Replacements in a nanobody modelled against a DUF1289 domain-containing protein

The target is a DUF1289 domain-containing protein from Gammaproteobacteria.

Target sequence: MKPNATTAMEQLIEEVRFTIPFELPVSDLCSGICNGCSKKLIDFLDIEIGDWEQRLQQGEKPGLGDIEKLAKTSRKIYRVLQKNKLV

Starting nanobody, numbered sequentially along the chain: EVQLVESGGGLVQPGGSLRLSCAASGFDFRRFSMSWVRQAPGKGLEWVSYISLRSTIINYADSVKGRFTISRDNSKNTLYLQMNSLRAEDTASYYCARTQIFLDLGEVWGQGTLVTVSS

Structure prediction before any mutation:
């Protein structure tokens, strides 16, 4: 089964927004020996996803490479958050 | 023991209706997008319908639009396919599948349920 590229990007964005804790306050992100790395990574991903959401709303069609790049970036950030026990 | 178990298939006359169910167990159903896929006898796999994890994105193959409705009940870990106005060409084994792009956890398929549309 393969949805079209626009549907696949929308699926990825929904999955990431469901899993990554974009709404955590700074105090929760920096408890313990957190040097702000998790905050920077979450903010970066929030900007990337927001950019794609706007581009999709404007009718831009993503390529398969765009989906793969966002997925890879999201997974790397997810692993860091796992190590920091934020997810 | 990740499992998907389809049910609700059977013999139905053209123009009739069936509702398929797919019971999920062994994983957090709420975290996954789901699809229905079918295989007519002697043919390849054909994607039928897709529903996202929060039901905000729903798509259908052109061949079933307006006749089939996909839905899910996350509290019951169940995926549904309501099939109306059935035609002979809808005869197939119907499979549910879970998918995820973000964590690439692999596809899981059920055993299938046979739908036969015949006079």
């Amino acid at each position: 089964m393969k949805p079209n590229a626009t549907t696949a990007m929308e699926q990825l964005i929904e999955e990431v927004r469901f899993t990554i804790p974009f709404e955590l306050p700074v105090s929760d992100l920096c408890s313990g020996i957190c040097n702000g790395c998790s905050k920077k990574l979450i903010d970066f991903l929030d900007i990337e996803i927001g950019d794609w959401e706007q581009r999709l709303q404007q009718g831009e069609k993503p390529g398969l490479g765009d989906i793969e790049k966002l997925a890879k970036t999201s997974r790397k950030i997810y692993r860091v958050l796992q190590k920091n026990k934020l997810v | 023991e990740v499992q998907l178990v389809e049910s609700g298939g059977g013999l139905v006359q053209p123009g009739g209706s069936l509702r398929l169910s797919c019971a999920a167990s062994g994983f957090d159903f709420r975290r996954f997008s789901m699809s229905w896929v079918r295989q007519a006898p002697g043919k390849g796999l054909e994607w039928v319908s897709y529903i996202s994890l929060r039901s905000t994105i729903i798509n259908y193959a052109d061949s079933v639009k307006g006749r089939f409705t996909i839905s899910r009940d996350n509290s019951k870990n169940t995926l549904y396919l309501q099939m109306n106005s059935l035609r002979a060409e809808d005869t197939a084994s119907y499979y549910c599948a879970r998918t995820q792009i973000f964590l690439d956890l692999g596809e899981v398929w059920g055993q299938g349920t046979l739908v036969t549309v015949s006079s």

All structures described here, and all gains or losses in binding, are computed rather than measured.

1. R54K and I101F are made in the parent sequence (the best design so far, initially the starting nanobody). R54 in CDR2 lies against target E14, while I101 in CDR3 contacts target A8, Q11 and L12 and hydrogen-bonds through its backbone to target E15 and R75. On the matter of this pair, predicted binding suffers greatly, and the parent is kept. No reliable complex emerges. Lysine preserves the charge at 54, so suspicion falls on fitting a rigid ring at 101.

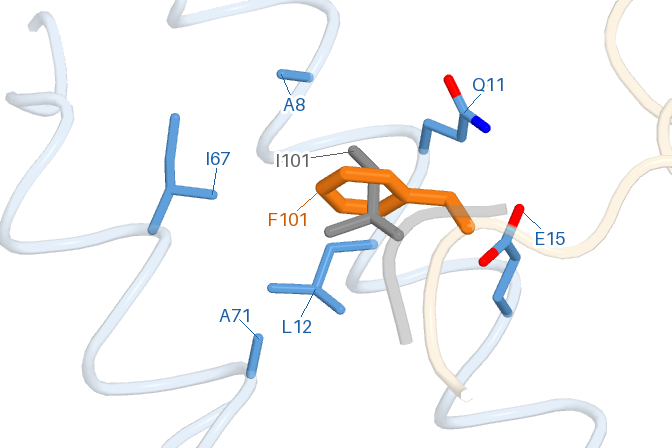
I101F near target A8, Q11, L12 and E15, with the old side chain gray, the new one orange and target residues blue. The close-ups each come from a single predicted structure, whose polar contacts are dashed; some don't hold up in repeat predictions, and the text doesn't count them.

2. This candidate carries N59Q and F102S. N59 in CDR2 hydrogen-bonds to target T7. F102 in CDR3 contacts target E15, V16, T19, I20, S74, R75 and Y78, with backbone hydrogen bonds to E15 and R75. When these replacements enter the parent sequence, predicted binding declines sharply, and both are dropped. The binder's placement becomes uncertain, perhaps because serine leaves the space between the target helices unfilled.

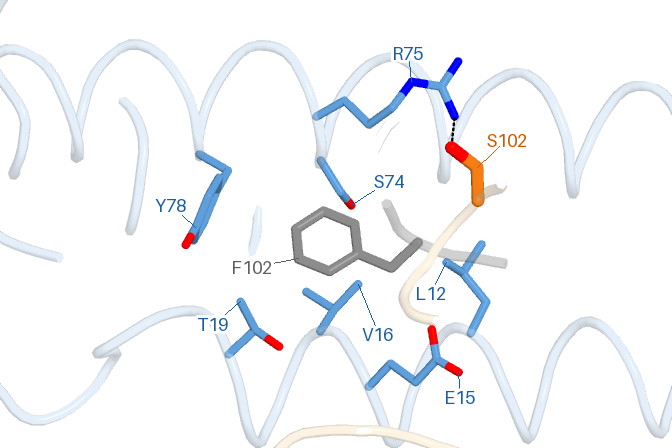
F102S with target L12, V16, T19, R75 and Y78.

3. Y50N alters a CDR2 residue resting on target T7 and Q11, and D104G a CDR3 residue that only grazes target R75. The variant is thought to leave the binder far less able to bind, so the parent stands. Its contacts cannot be assigned. Asparagine gives up a broad ring surface, and glycine may loosen CDR3.

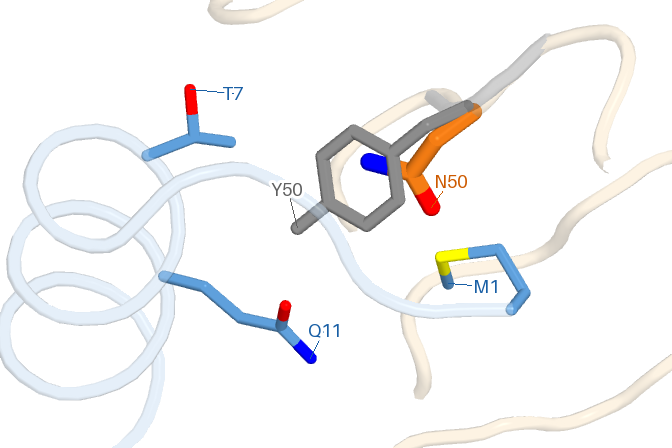
Y50N, overlaid on the parent's pose, with target M1, T7 and Q11.

4. S33G and Y50F change neighbours of target Q11, which meets both S33 in CDR1 and Y50, the latter also covering target T7. For this pair, predicted binding suffers, and neither replacement is retained. No dependable pose is found. Each removes a hydroxyl, but glycine also loses the whole side chain and may make the backbone more mobile.

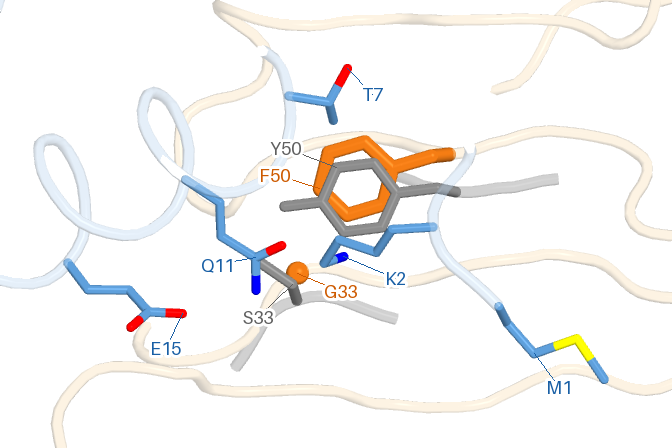
Y50F and S33G with target T7, Q11 and E15.

5. L53R replaces a CDR2 residue lying on target E14 and F18, and Q100M a CDR3 residue against target E15. With both introduced, modelled binding falls steeply, and the parent is kept. The interface is unresolved. Despite the nearby glutamates, arginine may suit target F18 less well than leucine does, though the lost amide at 100 could also matter.

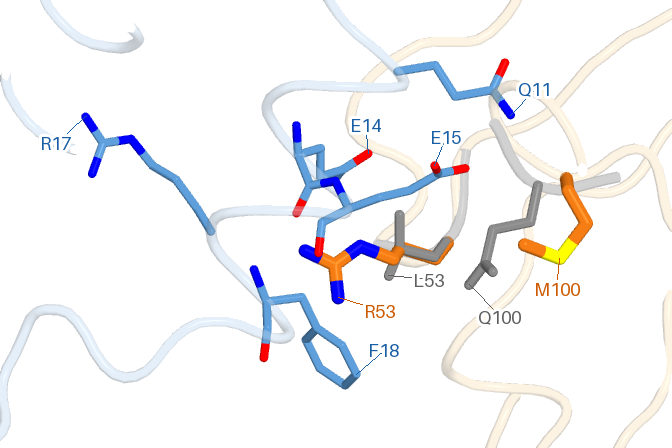
L53R and Q100M, overlaid on the parent's pose, with target Q11, E14, E15 and F18.

6. S33G is paired with S52V. S33 contacts target Q11, and S52 in CDR2 hydrogen-bonds to target E14. This variant is predicted to be much less able to bind, and is set aside. It has no well-defined pose. Valine lacks the hydroxyl that engages the target carboxylate, which may add to any cost of glycine at 33.

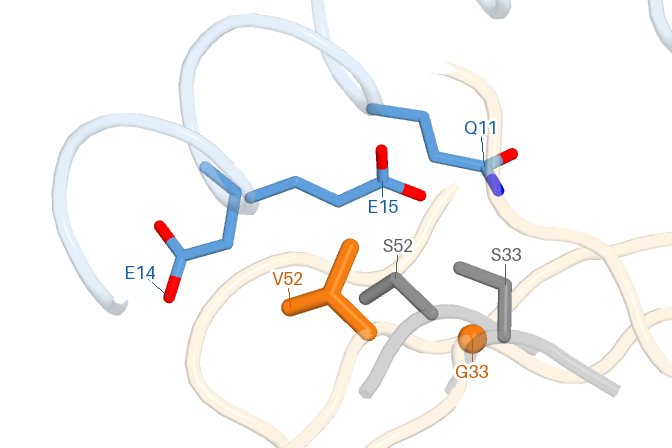
S52V and S33G with target Q11, E14 and E15.

7. I57Y changes a CDR2 residue touching target E10, while F102W changes the ring bordered by target V16, T19, R75 and Y78. As for binding, it is predicted to suffer badly, and the parent remains. No reliable arrangement is obtained. Both side chains grow, and crowding seems likelier at the more enclosed position, 102.

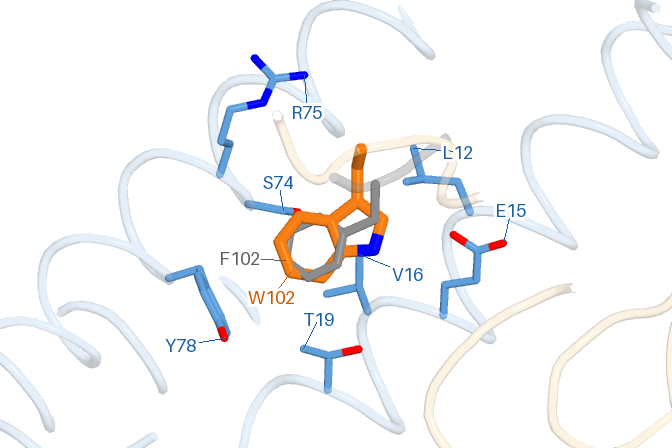
F102W with target L12, V16, T19, R75 and Y78.

8. Y50T and F102H replace the rings that cover target T7 and Q11 and that sit beside target V16 and T19, respectively. When they are introduced, predicted binding drops markedly, and both are discarded. The model cannot place the binder with confidence. Threonine offers less surface, and histidine may be too polar for the site around 102.

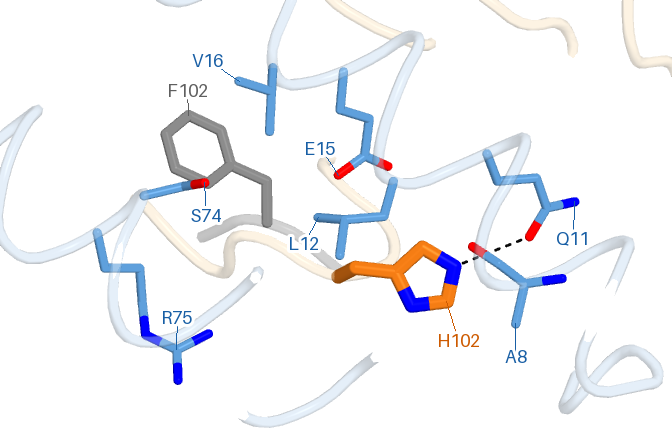
F102H with target L12, E15, V16 and R75.

9. This candidate combines T56A and D104N. T56 in CDR2 hydrogen-bonds to target E14, whereas D104 scarcely reaches target R75. The variant is thought to be less able to bind, so the parent stays. Its pose is uncertain. Losing a hydroxyl partner for target E14 is a plausible cause, although weaker attraction to target R75 is another.

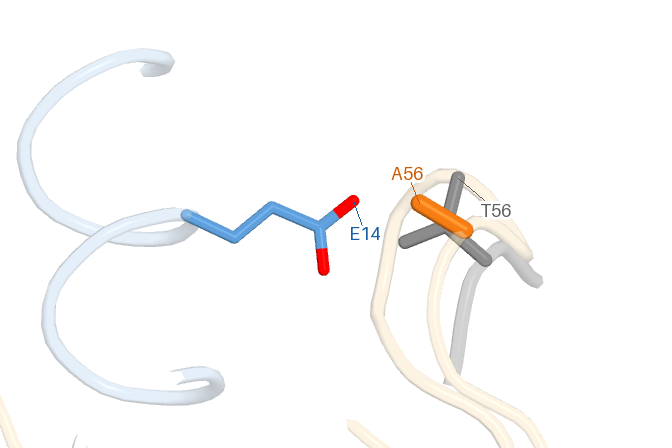
T56A with target E14.

10. R54Y and F102Y put tyrosine in place of the arginine beside target E14 and the phenylalanine between the target helices. On the matter of these replacements, predicted binding suffers severely, and neither is kept. No trustworthy complex results. The added hydroxyl at 102 may lack room or a partner, but the ring at 54 could share responsibility.

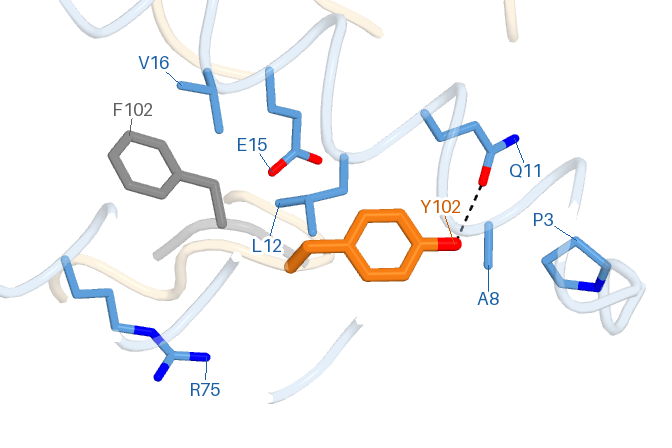
F102Y with target L12, E15, V16 and R75.

11. Y50F is combined with F102L, changing the residues that meet target T7 and Q11 and the site around target V16 and T19. When this pair is introduced, predicted binding improves, and the candidate becomes the parent sequence. F50 keeps both contacts and adds target P3. L102 retains the backbone bonds to target E15 and R75 and fits against L12, E15, V16, T19 and S74, no longer reaching I20 or Y78. Binder R54 also gains a backbone bond to target E14.

Leucine may fill the site without the constraints of a ring, though neither replacement is tested alone. The result also suggests that S33G was the liability in candidate 4.

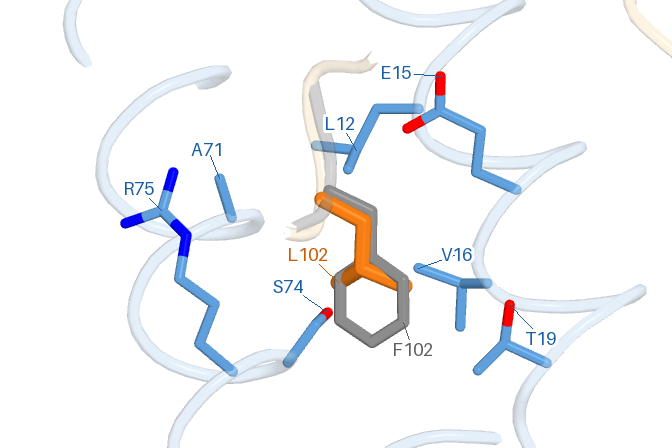
F102L with target L12, E15, V16, T19 and S74.

12. R54L and T99S are made in the new parent. R54 now contacts target E14 and F18, with its backbone bonded to E14, and T99 in CDR3 hydrogen-bonds to target Q11. The variant is expected to be better able to bind, and both replacements are carried forward. L54 and S99 preserve the same contacts, which therefore do not explain the gain. Leucine may be a good nonpolar partner for target F18, and a positive charge at 54 appears dispensable.

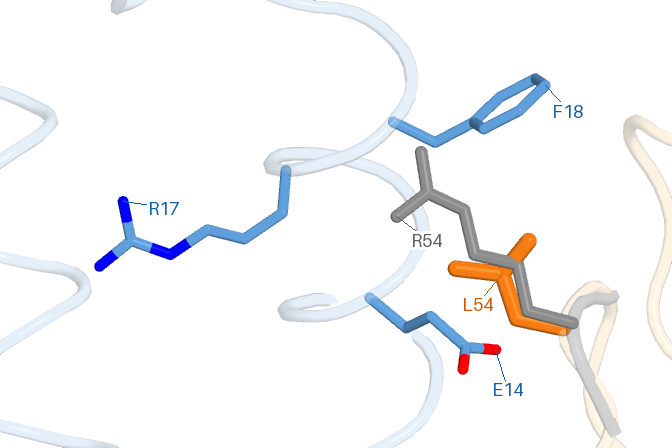
R54L with target E14, R17 and F18.

13. R30E alters a CDR1 residue at the edge of target F18. L53K alters one now contacting target E14, E15 and F18, with a backbone bond to E14. For this pair, predicted binding suffers heavily, and the parent is unchanged. No clear pose emerges. As with arginine earlier, a charge at 53 may spoil nonpolar packing, while glutamate at 30 could be repelled by the acidic target helix.

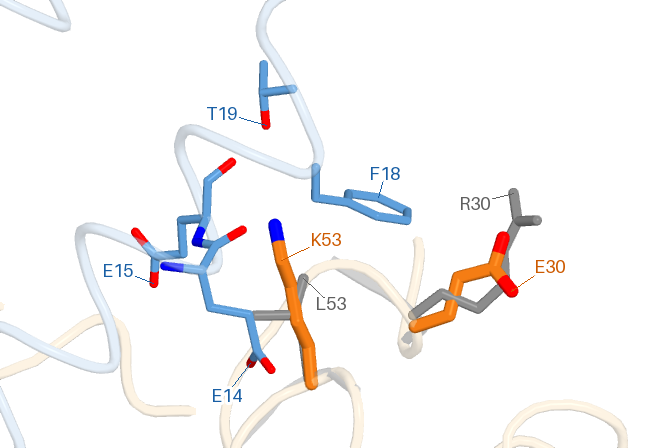
L53K and R30E, overlaid on the parent's pose, with target E14, E15 and F18.

14. L53K is paired with L102W, replacing the leucines against target F18 and among target L12, V16 and T19. When both are introduced, modelled binding declines steeply, and they are dropped. The binder has no dependable placement. Each replacement has appeared in an earlier unfavorable pair, consistent with a preference for moderately sized nonpolar residues at both sites.

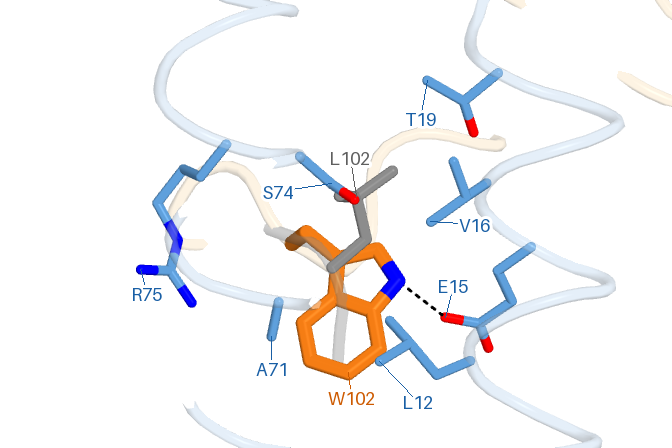
L102W with target L12, V16, T19 and R75.

15. N59D changes the hydrogen-bond partner of target T7, and I101E the residue nestled against target A8, Q11 and L12. The variant is thought to leave the binder much less able to bind, and the parent is retained. Contacts are unresolved. Glutamate at 101 would probably bury a charge on a largely nonpolar patch close to target E15, itself negative.

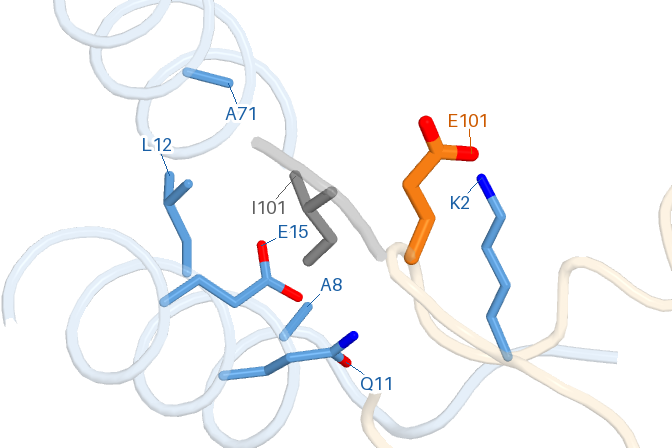
I101E, overlaid on the parent's pose, with target A8, Q11, L12 and E15.

16. R30S replaces the arginine that brushes target F18, and N59W the asparagine bonded to target T7. On the matter of this pair, predicted binding improves, and the candidate becomes the parent. S30 makes no persistent contact, W59 rests on target P3, and binder I57 gains contact with target E14. Packing tryptophan against proline may more than repay the lost hydrogen bond, although R30S could contribute.

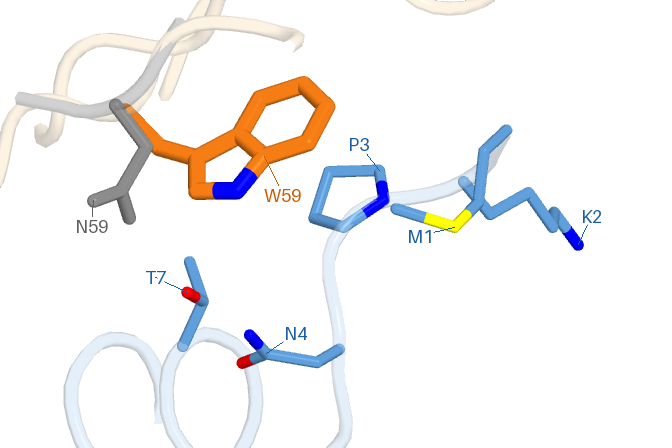
N59W with target K2, P3, N4 and T7.

17. S33T and I101W enlarge the residues that contact target Q11 and, in the case of I101, target A8 and L12. When they enter the parent sequence, predicted binding declines sharply, and neither is kept. No reliable complex is found. As with phenylalanine, a ring at 101 may disturb the backbone bonds to target E15 and R75, and threonine may crowd Q11.

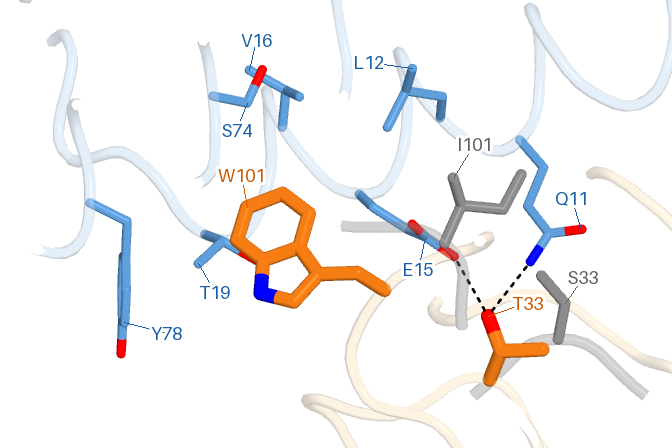
I101W and S33T with target Q11, L12, E15 and V16.

The best design overall is candidate 16, carrying R30S, Y50F, R54L, N59W, T99S and F102L. Its predicted binding is far better than that of the starting nanobody, and its interface is modelled with moderate confidence.

Final sequence: EVQLVESGGGLVQPGGSLRLSCAASGFDFSRFSMSWVRQAPGKGLEWVSFISLLSTIIWYADSVKGRFTISRDNSKNTLYLQMNSLRAEDTASYYCARSQILLDLGEVWGQGTLVTVSS

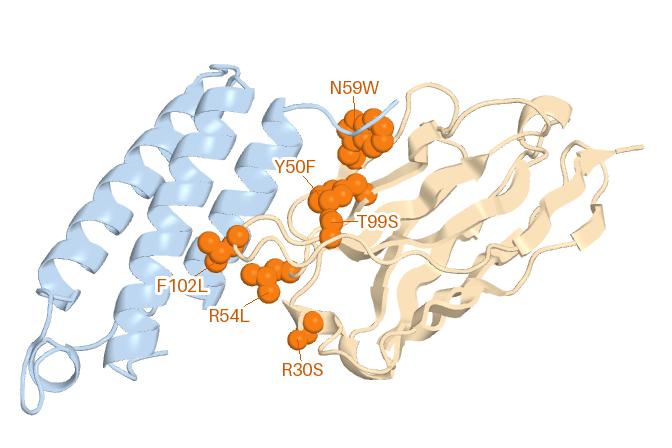
The final complex, with the target pale blue, the binder pale orange and side chains that differ from the start as orange spheres.

Because every candidate changes two residues, preferences at single positions are inferred. The predictions favor a CDR3 with aliphatic I101 and L102 seated around target L12, their backbone bonded to target E15 and R75, and binder L103 against target Y78. Around target E14 they favor hydroxyls at binder 52 and 56, with leucines at 53 and 54 covering target F18. Small serines at binder 33 and 99 suit target Q11, while aromatic F50 and W59 suit the stretch from target P3 to Q11.

The predictions argue against rings or negative charge at binder 101, polar or oversized residues at 102, positive charge at 53, loss of the ring at 50, and glycine or threonine at 33. Even along this glutamate-rich helix, they favor close nonpolar fit and neutral hydrogen-bond donors over added positive charge.